# Fitting an antibody to a charged and hydrophobic surface of 8-oxo-dGTP diphosphatase

The site on this bacterial 8-oxo-dGTP diphosphatase poses a problem of mixed chemistry. Its strands display neighboring lysines, histidines, an aspartate and hydrophobic side chains, while a helix adds a glutamate. An antibody must accommodate both signs of charge and compensate for the water it strips from polar groups.

Target sequence: MKVVKVTGAIIQNKNKFLICRRGPNEKASGYWEFPGGKLELNETLEDCMLRELKEELCIDGVLHSLYDNYSFKAKEVTYDLYFFRIKKYHGKLTKTVHDAIKWVELKDFDNYSFLPGDEPLITKLKKDDNI

Starting antibody Fv: VH: QVQLQESGPGLVAPSQSLSITCTVSGFSLTKYLVNWVRQPPGKGLEWLGMIDVDGDTDYNSALKSRLSISKDNSKSQVFLKMNSLHTDDTARYYCAREDLGGLAYWGQGTTVTVSS VL: DIVLTQSPASLSASVGETVTITCRASGNVGYNLAWYQQKQGKSPQLLVYYVSNLLDGVPSRFSGSGSGTQYSLKINSLQPDDFGSYYCQHHDDVWTFGGGTKLEIK

Here is the predicted structure of the unmutated complex.
Amino acid sequence: MKVVKVTGAIIQNKNKFLICRRGPNEKASGYWEFPGGKLELNETLEDCMLRELKEELCIDGVLHSLYDNYSFKAKEVTYDLYFFRIKKYHGKLTKTVHDAIKWVELKDFDNYSFLPGDEPLITKLKKDDNI
Amino acid sequence: QVQLQESGPGLVAPSQSLSITCTVSGFSLTKYLVNWVRQPPGKGLEWLGMIDVDGDTDYNSALKSRLSISKDNSKSQVFLKMNSLHTDDTARYYCAREDLGGLAYWGQGTTVTVSS
Amino acid sequence: DIVLTQSPASLSASVGETVTITCRASGNVGYNLAWYQQKQGKSPQLLVYYVSNLLDGVPSRFSGSGSGTQYSLKINSLQPDDFGSYYCQHHDDVWTFGGGTKLEIK
């Protein structure tokens, strides 16, 4: 069983969260996700998260904390998912690989089709009274 | 290589102010947060506060009214100031850099004694 | 703010014994819990991050565990080099250390 570590970013402005839609040439095109990507050789999870924010959204982020970690199994790959809360960021949000980015309240998430791997995070966020 | 080094006054009289400088090398203050921690003789670690990449600060709530943390990015220096010193403020003072969800890099610390 | 209560405050044990140090949080701290070792006269050193991840170079006889409000550091087969003080620590907007555990080797 192959294990792949992946980071994802929880970027919040008041009661809205940043979500991103996978582009037409991507696997699972049209599904929404929290922005992030796979851990590369010789980097920490935090370095991975910050690198992905720069690459995908052109921003320099400041991490707050690790919010959630869980495994998601798809066929022959186990994804070990790490979701970080982002304290703040610098730069203008500019999509590079996603075909849409949106600020959305949790109550409206049901209007969006998310990657199955992100659904446990969304469930936790909806139950969190301190978010 | 990541290094932090504290420099302070050694001895300070009660009711005066403490100023300590943390000089860093091997990383940029525009990319990493710096924390201050103290340890009274024979006692545990006490977090004092931090300064982030933008210069925003958070402080230990019990000490907040007496603390000020600032920095100069171009000089690679972080400053701790504590007012209205008490003999209970006698401690070893450390600066430390965050990594891996913790304080991965520490200075050697500088001892400050508050006494008449 | 979160308060971290460590127990025991001090502990004596023989070489080869297994010890467990606990850290109880006043509220849910999730994954953001670290452990430090401090040897006499030295700066603290990070041992464990995100509850259970060992820093490179930390012997595998150390292990961290826990969730929610209850966390532990376990040291199997104590060695003379393991004596010193141990601290748990949590962070979010503010950082909090536990009161410490002094481990003395007989």
């Amino acid at each position: 069983m192959k294990v792949v570590k992946v980071t994802g970013a929880i970027i919040q402005n008041k009661n809205k969260f940043l979500i991103c839609r996978r582009g037409p040439n991507e696997k699972a095109s049209g599904y929404w996700e929290f922005p992030g990507g796979k851990l590369e050789l010789n980097e920490t999870l935090e370095d991975c998260m910050l690198r992905e924010l720069k690459e995908e959204l052109c921003i320099d982020g400041v991490l707050h904390s690790l919010y959630d970690n869980y495994s998601f199994k798809a066929k022959e790959v186990t994804y070990d998912l790490y979701f970080f809360r982002i304290k703040k960021y610098h730069g203008k949000l500019t999509k590079t690989v996603h075909d849409a980015i949106k600020w959305v309240e949790l109550k409206d998430f049901d209007n969006y089709s998310f990657l199955p791997g992100d659904e446990p995070l969304i469930t936790k966020l909806k139950k969190d009274d301190n978010i | 290589q990541v290094q932090l080094q504290e420099s302070g006054p050694g001895l300070v009289a009660p009711s005066q102010s403490l100023s300590i400088t943390c000089t860093v090398s091997g990383f940029s203050l525009t990319k990493y947060l710096v924390n201050w921690v103290r340890q009274p003789p024979g006692k545990g670690l006490e977090w004092l506060g931090m300064i982030d990449v933008d210069g925003d600060t958070d402080y230990n709530s019990a000490l907040k009214s007496r603390l000020s943390i600032s920095k100069d990015n171009s000089k690679s220096q972080v400053f701790l100031k504590m007012n209205s010193l008490h003999t209970d403020d006698t401690a070893r003072y450390y600066c430390a850099r965050e990594d891996l969800g913790g304080l991965a890099y520490w200075g050697q610390g500088t001892t400050v004694t508050v006494s008449s | 703010d979160i308060v971290l209560t460590q127990s025991p405050a001090s502990l004596s044990a023989s070489v080869g014994e297994t010890v467990t140090i606990t850290c109880r949080a006043s509220g849910n701290v999730g994954y953001n819990l670290a452990w430090y070792q401090q040897k006499q006269g030295k700066s603290p050193q990070l041992l464990v991050y995100y509850v259970s991840n060992l820093l490179d170079g930390v012997p595998s006889r150390f292990s961290g565990s826990g969730s929610g409000t209850q966390y532990s550091l376990k040291i199997n087969s104590l060695q003379p080099d393991d004596f010193g003080s141990y601290y748990c620590q949590h962070h979010d907007d503010v950082w909090t250390f536990g009161g410490g555990t002094k481990l003395e080797i007989k």

All structures here are computed, so read every effect on binding as a prediction, not a measurement. Antibody residues carry the prefix HC (heavy chain) or LC (light chain) and are numbered sequentially along each chain. Unprefixed residues belong to the target. Each mutant is built on and compared with the reference, the best design so far.

## Polar contacts along the strands

HC Asp52Glu, in CDR-H2, is predicted to diminish binding. The aspartate forms salt bridges with Lys87 and Lys88, and the mutant cannot be placed reliably. Glutamate keeps the charge but adds a methylene, which suggests that reach matters here. The starting design remains the reference.

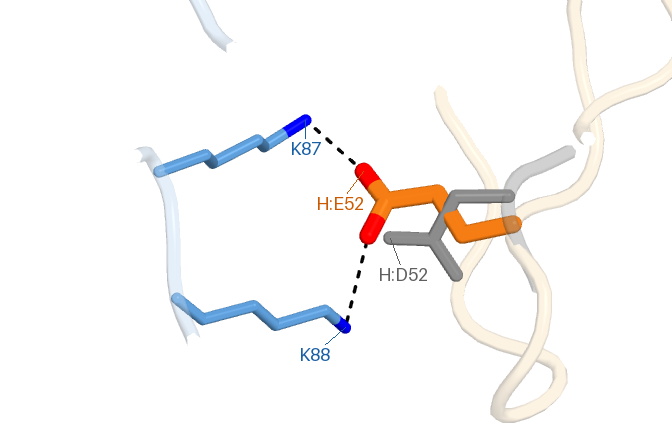
HC Asp52Glu is shown with the old side chain in gray, the new one in orange, and target Lys87 and Lys88 in blue. In every panel, a dashed line is a polar contact in that particular model; the text goes by what most predictions agree on, which may be fewer bonds.

With LC Asp93Glu, in CDR-L3, predicted affinity is lower. The original side chain hydrogen-bonds to His64. A longer one may misalign that bond, although the new geometry is uncertain, and the aspartate stays.

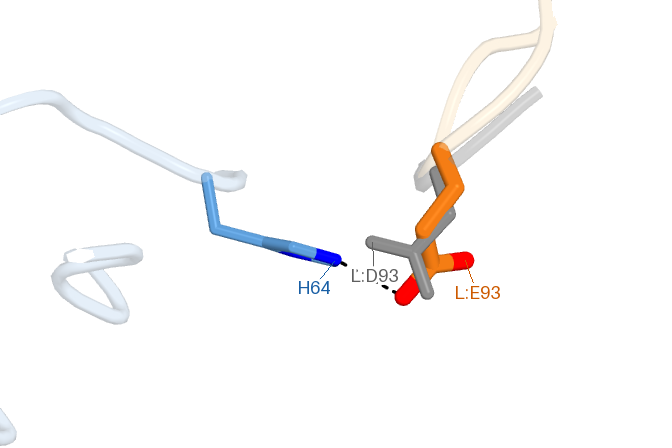
LC Asp93Glu is shown beside target His64.

LC Asn32Phe, in CDR-L1, is predicted to be harmful. Asparagine rests against Ser65 and Leu66 and hydrogen-bonds to the Leu66 backbone. No dependable model of the mutant emerges, but a phenyl ring cannot make that bond and may crowd the strand. The substitution is dropped.

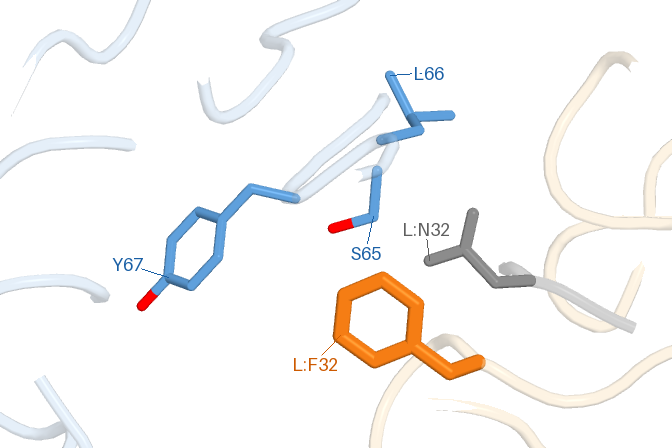
LC Asn32Phe appears with target Ser65, Leu66 and Tyr67.

## Around Val62 and Lys88

HC Leu33Phe, in CDR-H1, is predicted to boost binding. Leucine only grazes Val62, whereas phenylalanine packs against it. The larger ring probably closes a gap and buries more nonpolar surface. This mutant becomes the reference.

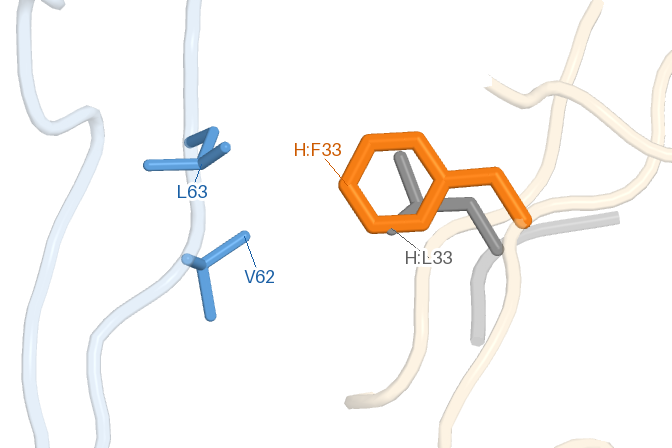
HC Leu33Phe is drawn near target Val62 and Leu63.

For HC Asp54Trp, in CDR-H2, predicted affinity is much lower. The aspartate lies against Lys88 and His90, forming a salt bridge with the first and a hydrogen bond with the second. Tryptophan's placement is unresolved, so either lost charge or added bulk could be responsible. The reference is unchanged.

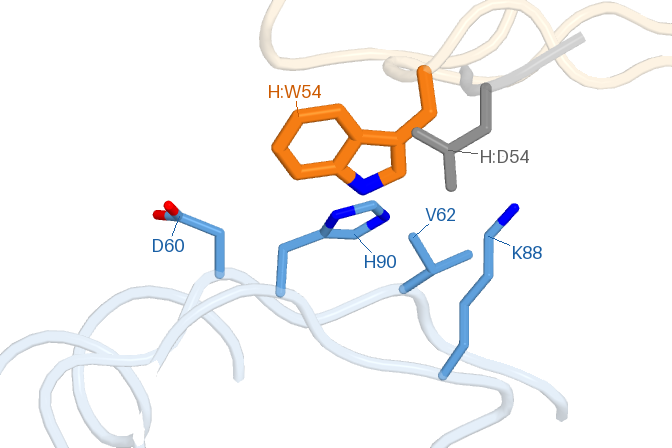
HC Asp54Trp is shown among target Asp60, Val62, Lys88 and His90.

HC Asp56Thr, in the same loop, is predicted to diminish binding sharply. This aspartate also pairs with Lys88, and neutral threonine cannot replace a salt bridge. That loss is the likely cause, though there is no trustworthy mutant structure to confirm it. Aspartate is retained.

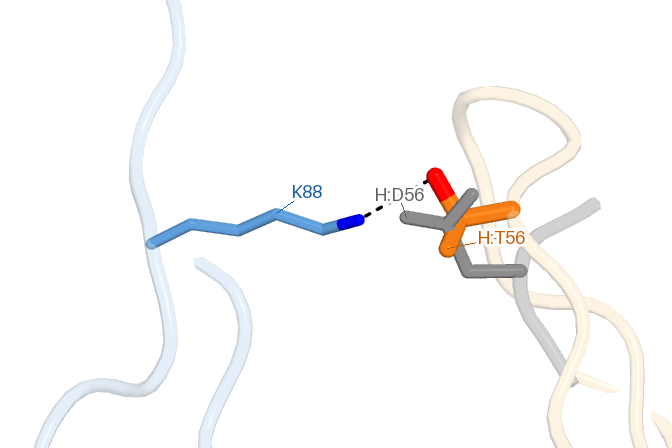
HC Asp56Thr appears beside target Lys88.

## CDR-L1 and CDR-H2 against the strands

LC Tyr31Glu, in CDR-L1, is predicted to be very harmful. Tyrosine covers Leu66, Asp68 and Asn69, with hydrogen bonds to Asp68 and the Asn69 backbone. Glutamate's contacts are uncertain, but it plausibly offers Leu66 less nonpolar surface while repelling Asp68. It is not carried forward.

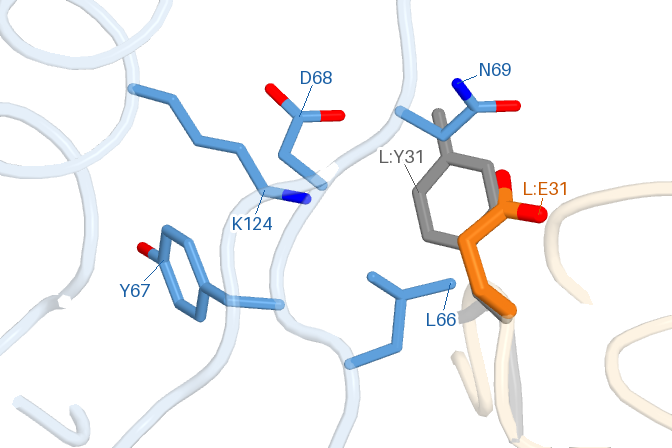
LC Tyr31Glu is drawn with target Leu66, Tyr67, Asp68, Asn69 and Lys124.

HC Asp54Ser gives a much lower predicted affinity and is discarded. Serine cannot sustain the salt bridge to Lys88, and the modeling leaves open whether it reaches His90. Since a small polar residue fares poorly too, missing charge is a simpler explanation than crowding at this position.

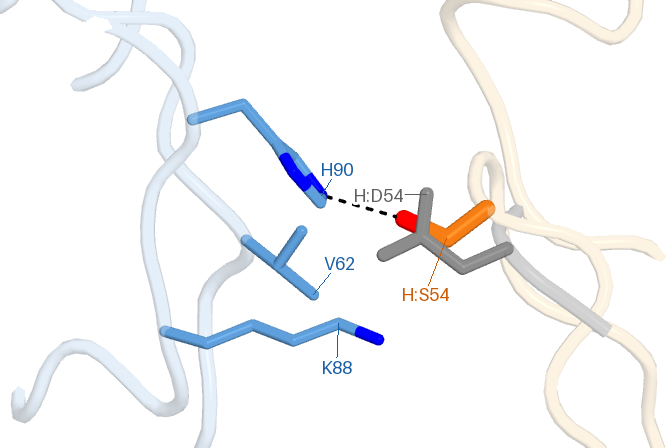
HC Asp54Ser is shown near target Val62, Lys88 and His90.

Together, HC Asp54Ile, HC Asp58Val and LC Tyr31Arg are predicted to diminish binding greatly. In the reference, HC Asp54 engages Lys88 and His90, its CDR-H2 neighbor HC Asp58 only brushes Lys87, and LC Tyr31 lies over Leu66, Asp68 and Asn69. The mutant has no well-defined binding mode. Losing HC Asp54 may be enough to explain the result, but the individual effects cannot be separated. None of these substitutions is kept.

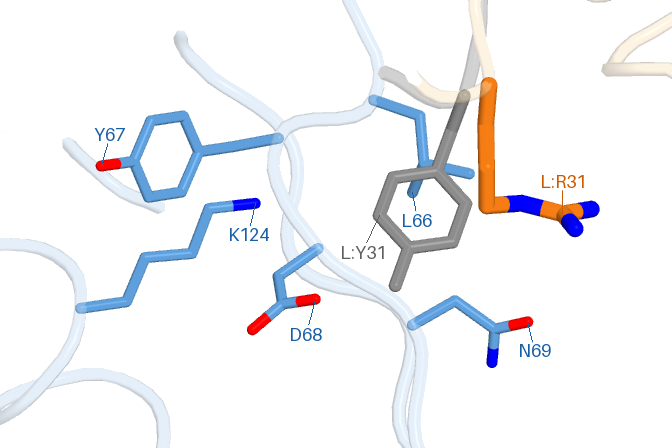
LC Tyr31Arg appears with target Leu66, Asp68, Asn69 and Lys124.

LC Tyr31Leu is predicted to be helpful. Leucine keeps the packing against Leu66, Asp68 and Asn69 while giving up tyrosine's hydrogen bonds, so the contacts alone do not explain the gain. Hydrogen bonds at an interface replace bonds to water, and these may have added little net benefit. Leucine joins HC Phe33 in the reference.

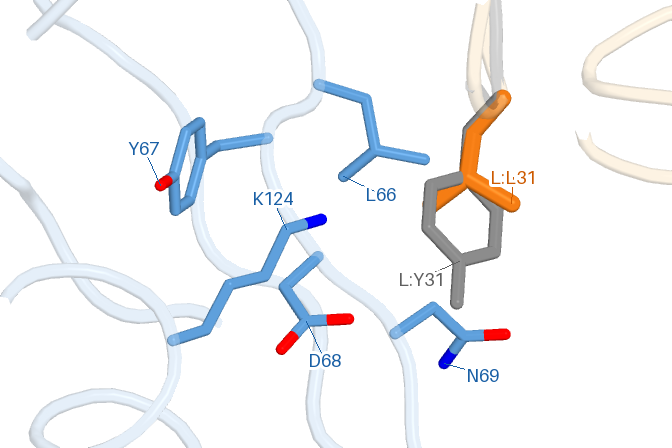
LC Tyr31Leu is shown alongside target Leu66, Asp68, Asn69 and Lys124.

Repeated on this reference, HC Asp54Trp is again predicted to be very harmful. The aspartate still bonds to Lys88 and His90, and the tryptophan mutant again cannot be positioned with confidence. The light-chain change apparently does not ease the need for those bonds, so aspartate stays.

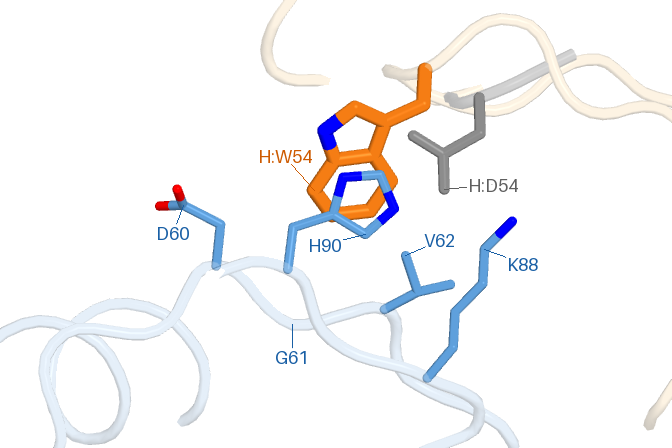
HC Asp54Trp is drawn with target Asp60, Gly61, Val62, Lys88 and His90.

## Around Tyr82 and Glu46

With LC Asn53His, in CDR-L2, predicted affinity is higher. Asparagine has no persistent partner on the target, whereas histidine both packs against Tyr82 and hydrogen-bonds to it. An aromatic ring bearing polar nitrogens seems well matched to tyrosine, which is also both aromatic and polar. The reference takes on this substitution.

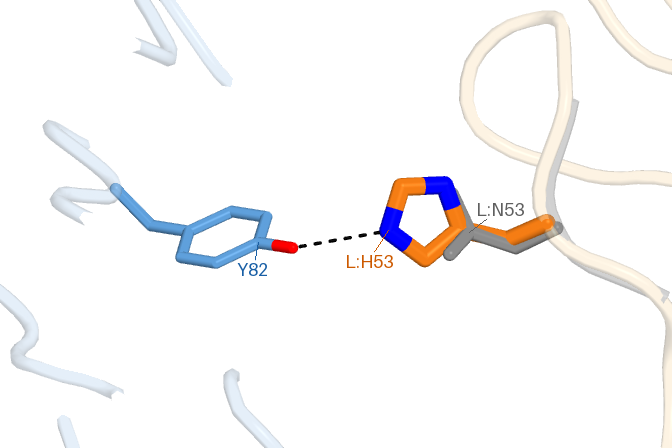
LC Asn53His appears beside target Tyr82.

The combination of HC Asp99Gln and HC Leu100His in CDR-H3 with LC Asp92Glu in CDR-L3 is predicted to boost binding. HC Asp99 sits near the like charge of Glu46 on the helix, and neutral glutamine removes that pairing while just skimming Thr44. HC His100 preserves leucine's packing on Thr44 and adds a hydrogen bond to Glu46. LC Asp92 has marginal contact with His64 and Arg85, and its replacement lightly touches only His64.

Better complementarity around Glu46 is a reasonable explanation, but no single substitution can be credited. All three enter the reference.

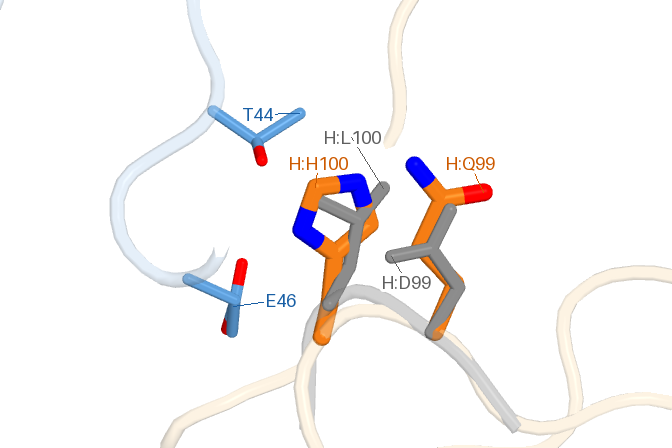
HC Leu100His and HC Asp99Gln are shown with target Thr44 and Glu46.

## Across the helix and strands

When HC Asp56Tyr, HC His100Leu and LC Leu31Tyr are combined, predicted affinity is much lower. HC Tyr56 trades the Lys88 salt bridge for glancing contact with Lys87 and Lys88. HC Leu100 loses histidine's Thr44 packing and its hydrogen bond to Glu46, instead resting on Glu46 and bonding to it through the backbone. LC Tyr31 keeps leucine's packing partners and regains hydrogen bonds to Asp68 and the Asn69 backbone. Elsewhere, LC His91 gains a hydrogen bond to the His64 backbone.

New hydrogen bonds therefore do not guarantee a better prediction. The lost salt bridge is a likely contributor, as with HC Asp56Thr, though both reversions may share the blame. The reference stands.

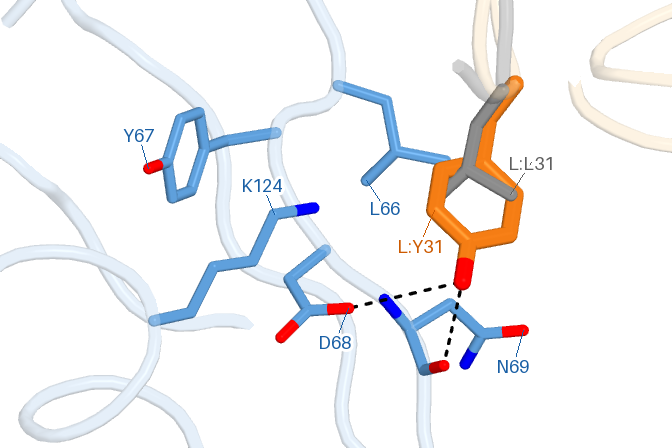
LC Leu31Tyr is drawn with target Leu66, Asp68, Asn69 and Lys124.

## The whole interface

The best design carries HC Leu33Phe, HC Asp99Gln, HC Leu100His, LC Tyr31Leu, LC Asn53His and LC Asp92Glu. Its predicted affinity is much higher than that of the starting antibody, and its interface is modeled with confidence.

Final sequence: VH: QVQLQESGPGLVAPSQSLSITCTVSGFSLTKYFVNWVRQPPGKGLEWLGMIDVDGDTDYNSALKSRLSISKDNSKSQVFLKMNSLHTDDTARYYCAREQHGGLAYWGQGTTVTVSS VL: DIVLTQSPASLSASVGETVTITCRASGNVGLNLAWYQQKQGKSPQLLVYYVSHLLDGVPSRFSGSGSGTQYSLKINSLQPDDFGSYYCQHHEDVWTFGGGTKLEIK

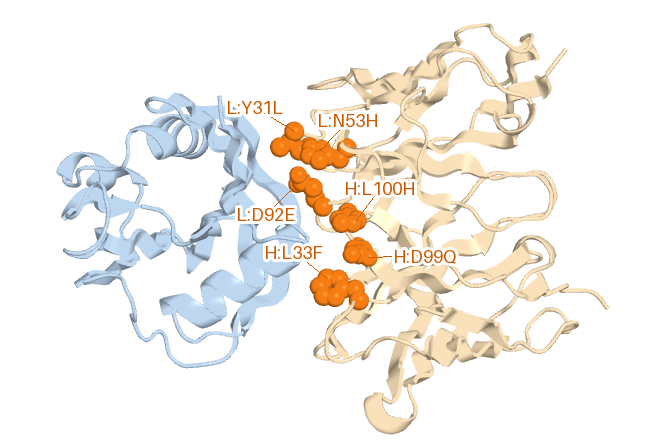
The whole final complex shows the target in pale blue and the antibody in pale orange, with side chains that differ from the start as orange spheres.

The predictions favor an acidic CDR-H2, with HC Asp52, HC Asp54 and HC Asp56 facing the patch formed by Lys87, Lys88 and His90. They also favor short polar side chains at LC Asn32, for the Leu66 backbone, and LC Asp93, for His64. LC Tyr50 bonds to Glu46 and contacts Leu66 and Phe84, although no mutant tests it.

Around these anchors, the preferred residues are an aromatic HC Phe33 against Val62, a nonpolar LC Leu31 by Leu66 and Asp68, and a polar aromatic LC His53 against Tyr82. Near Glu46, neutral HC Gln99 and hydrogen-bonding HC His100 are favored as part of a set that includes LC Glu92.

The predictions argue against removing the charge of HC Asp54 or HC Asp56, lengthening HC Asp52 or LC Asp93, replacing LC Asn32 with a bulky hydrophobe, or putting an acid at LC position 31.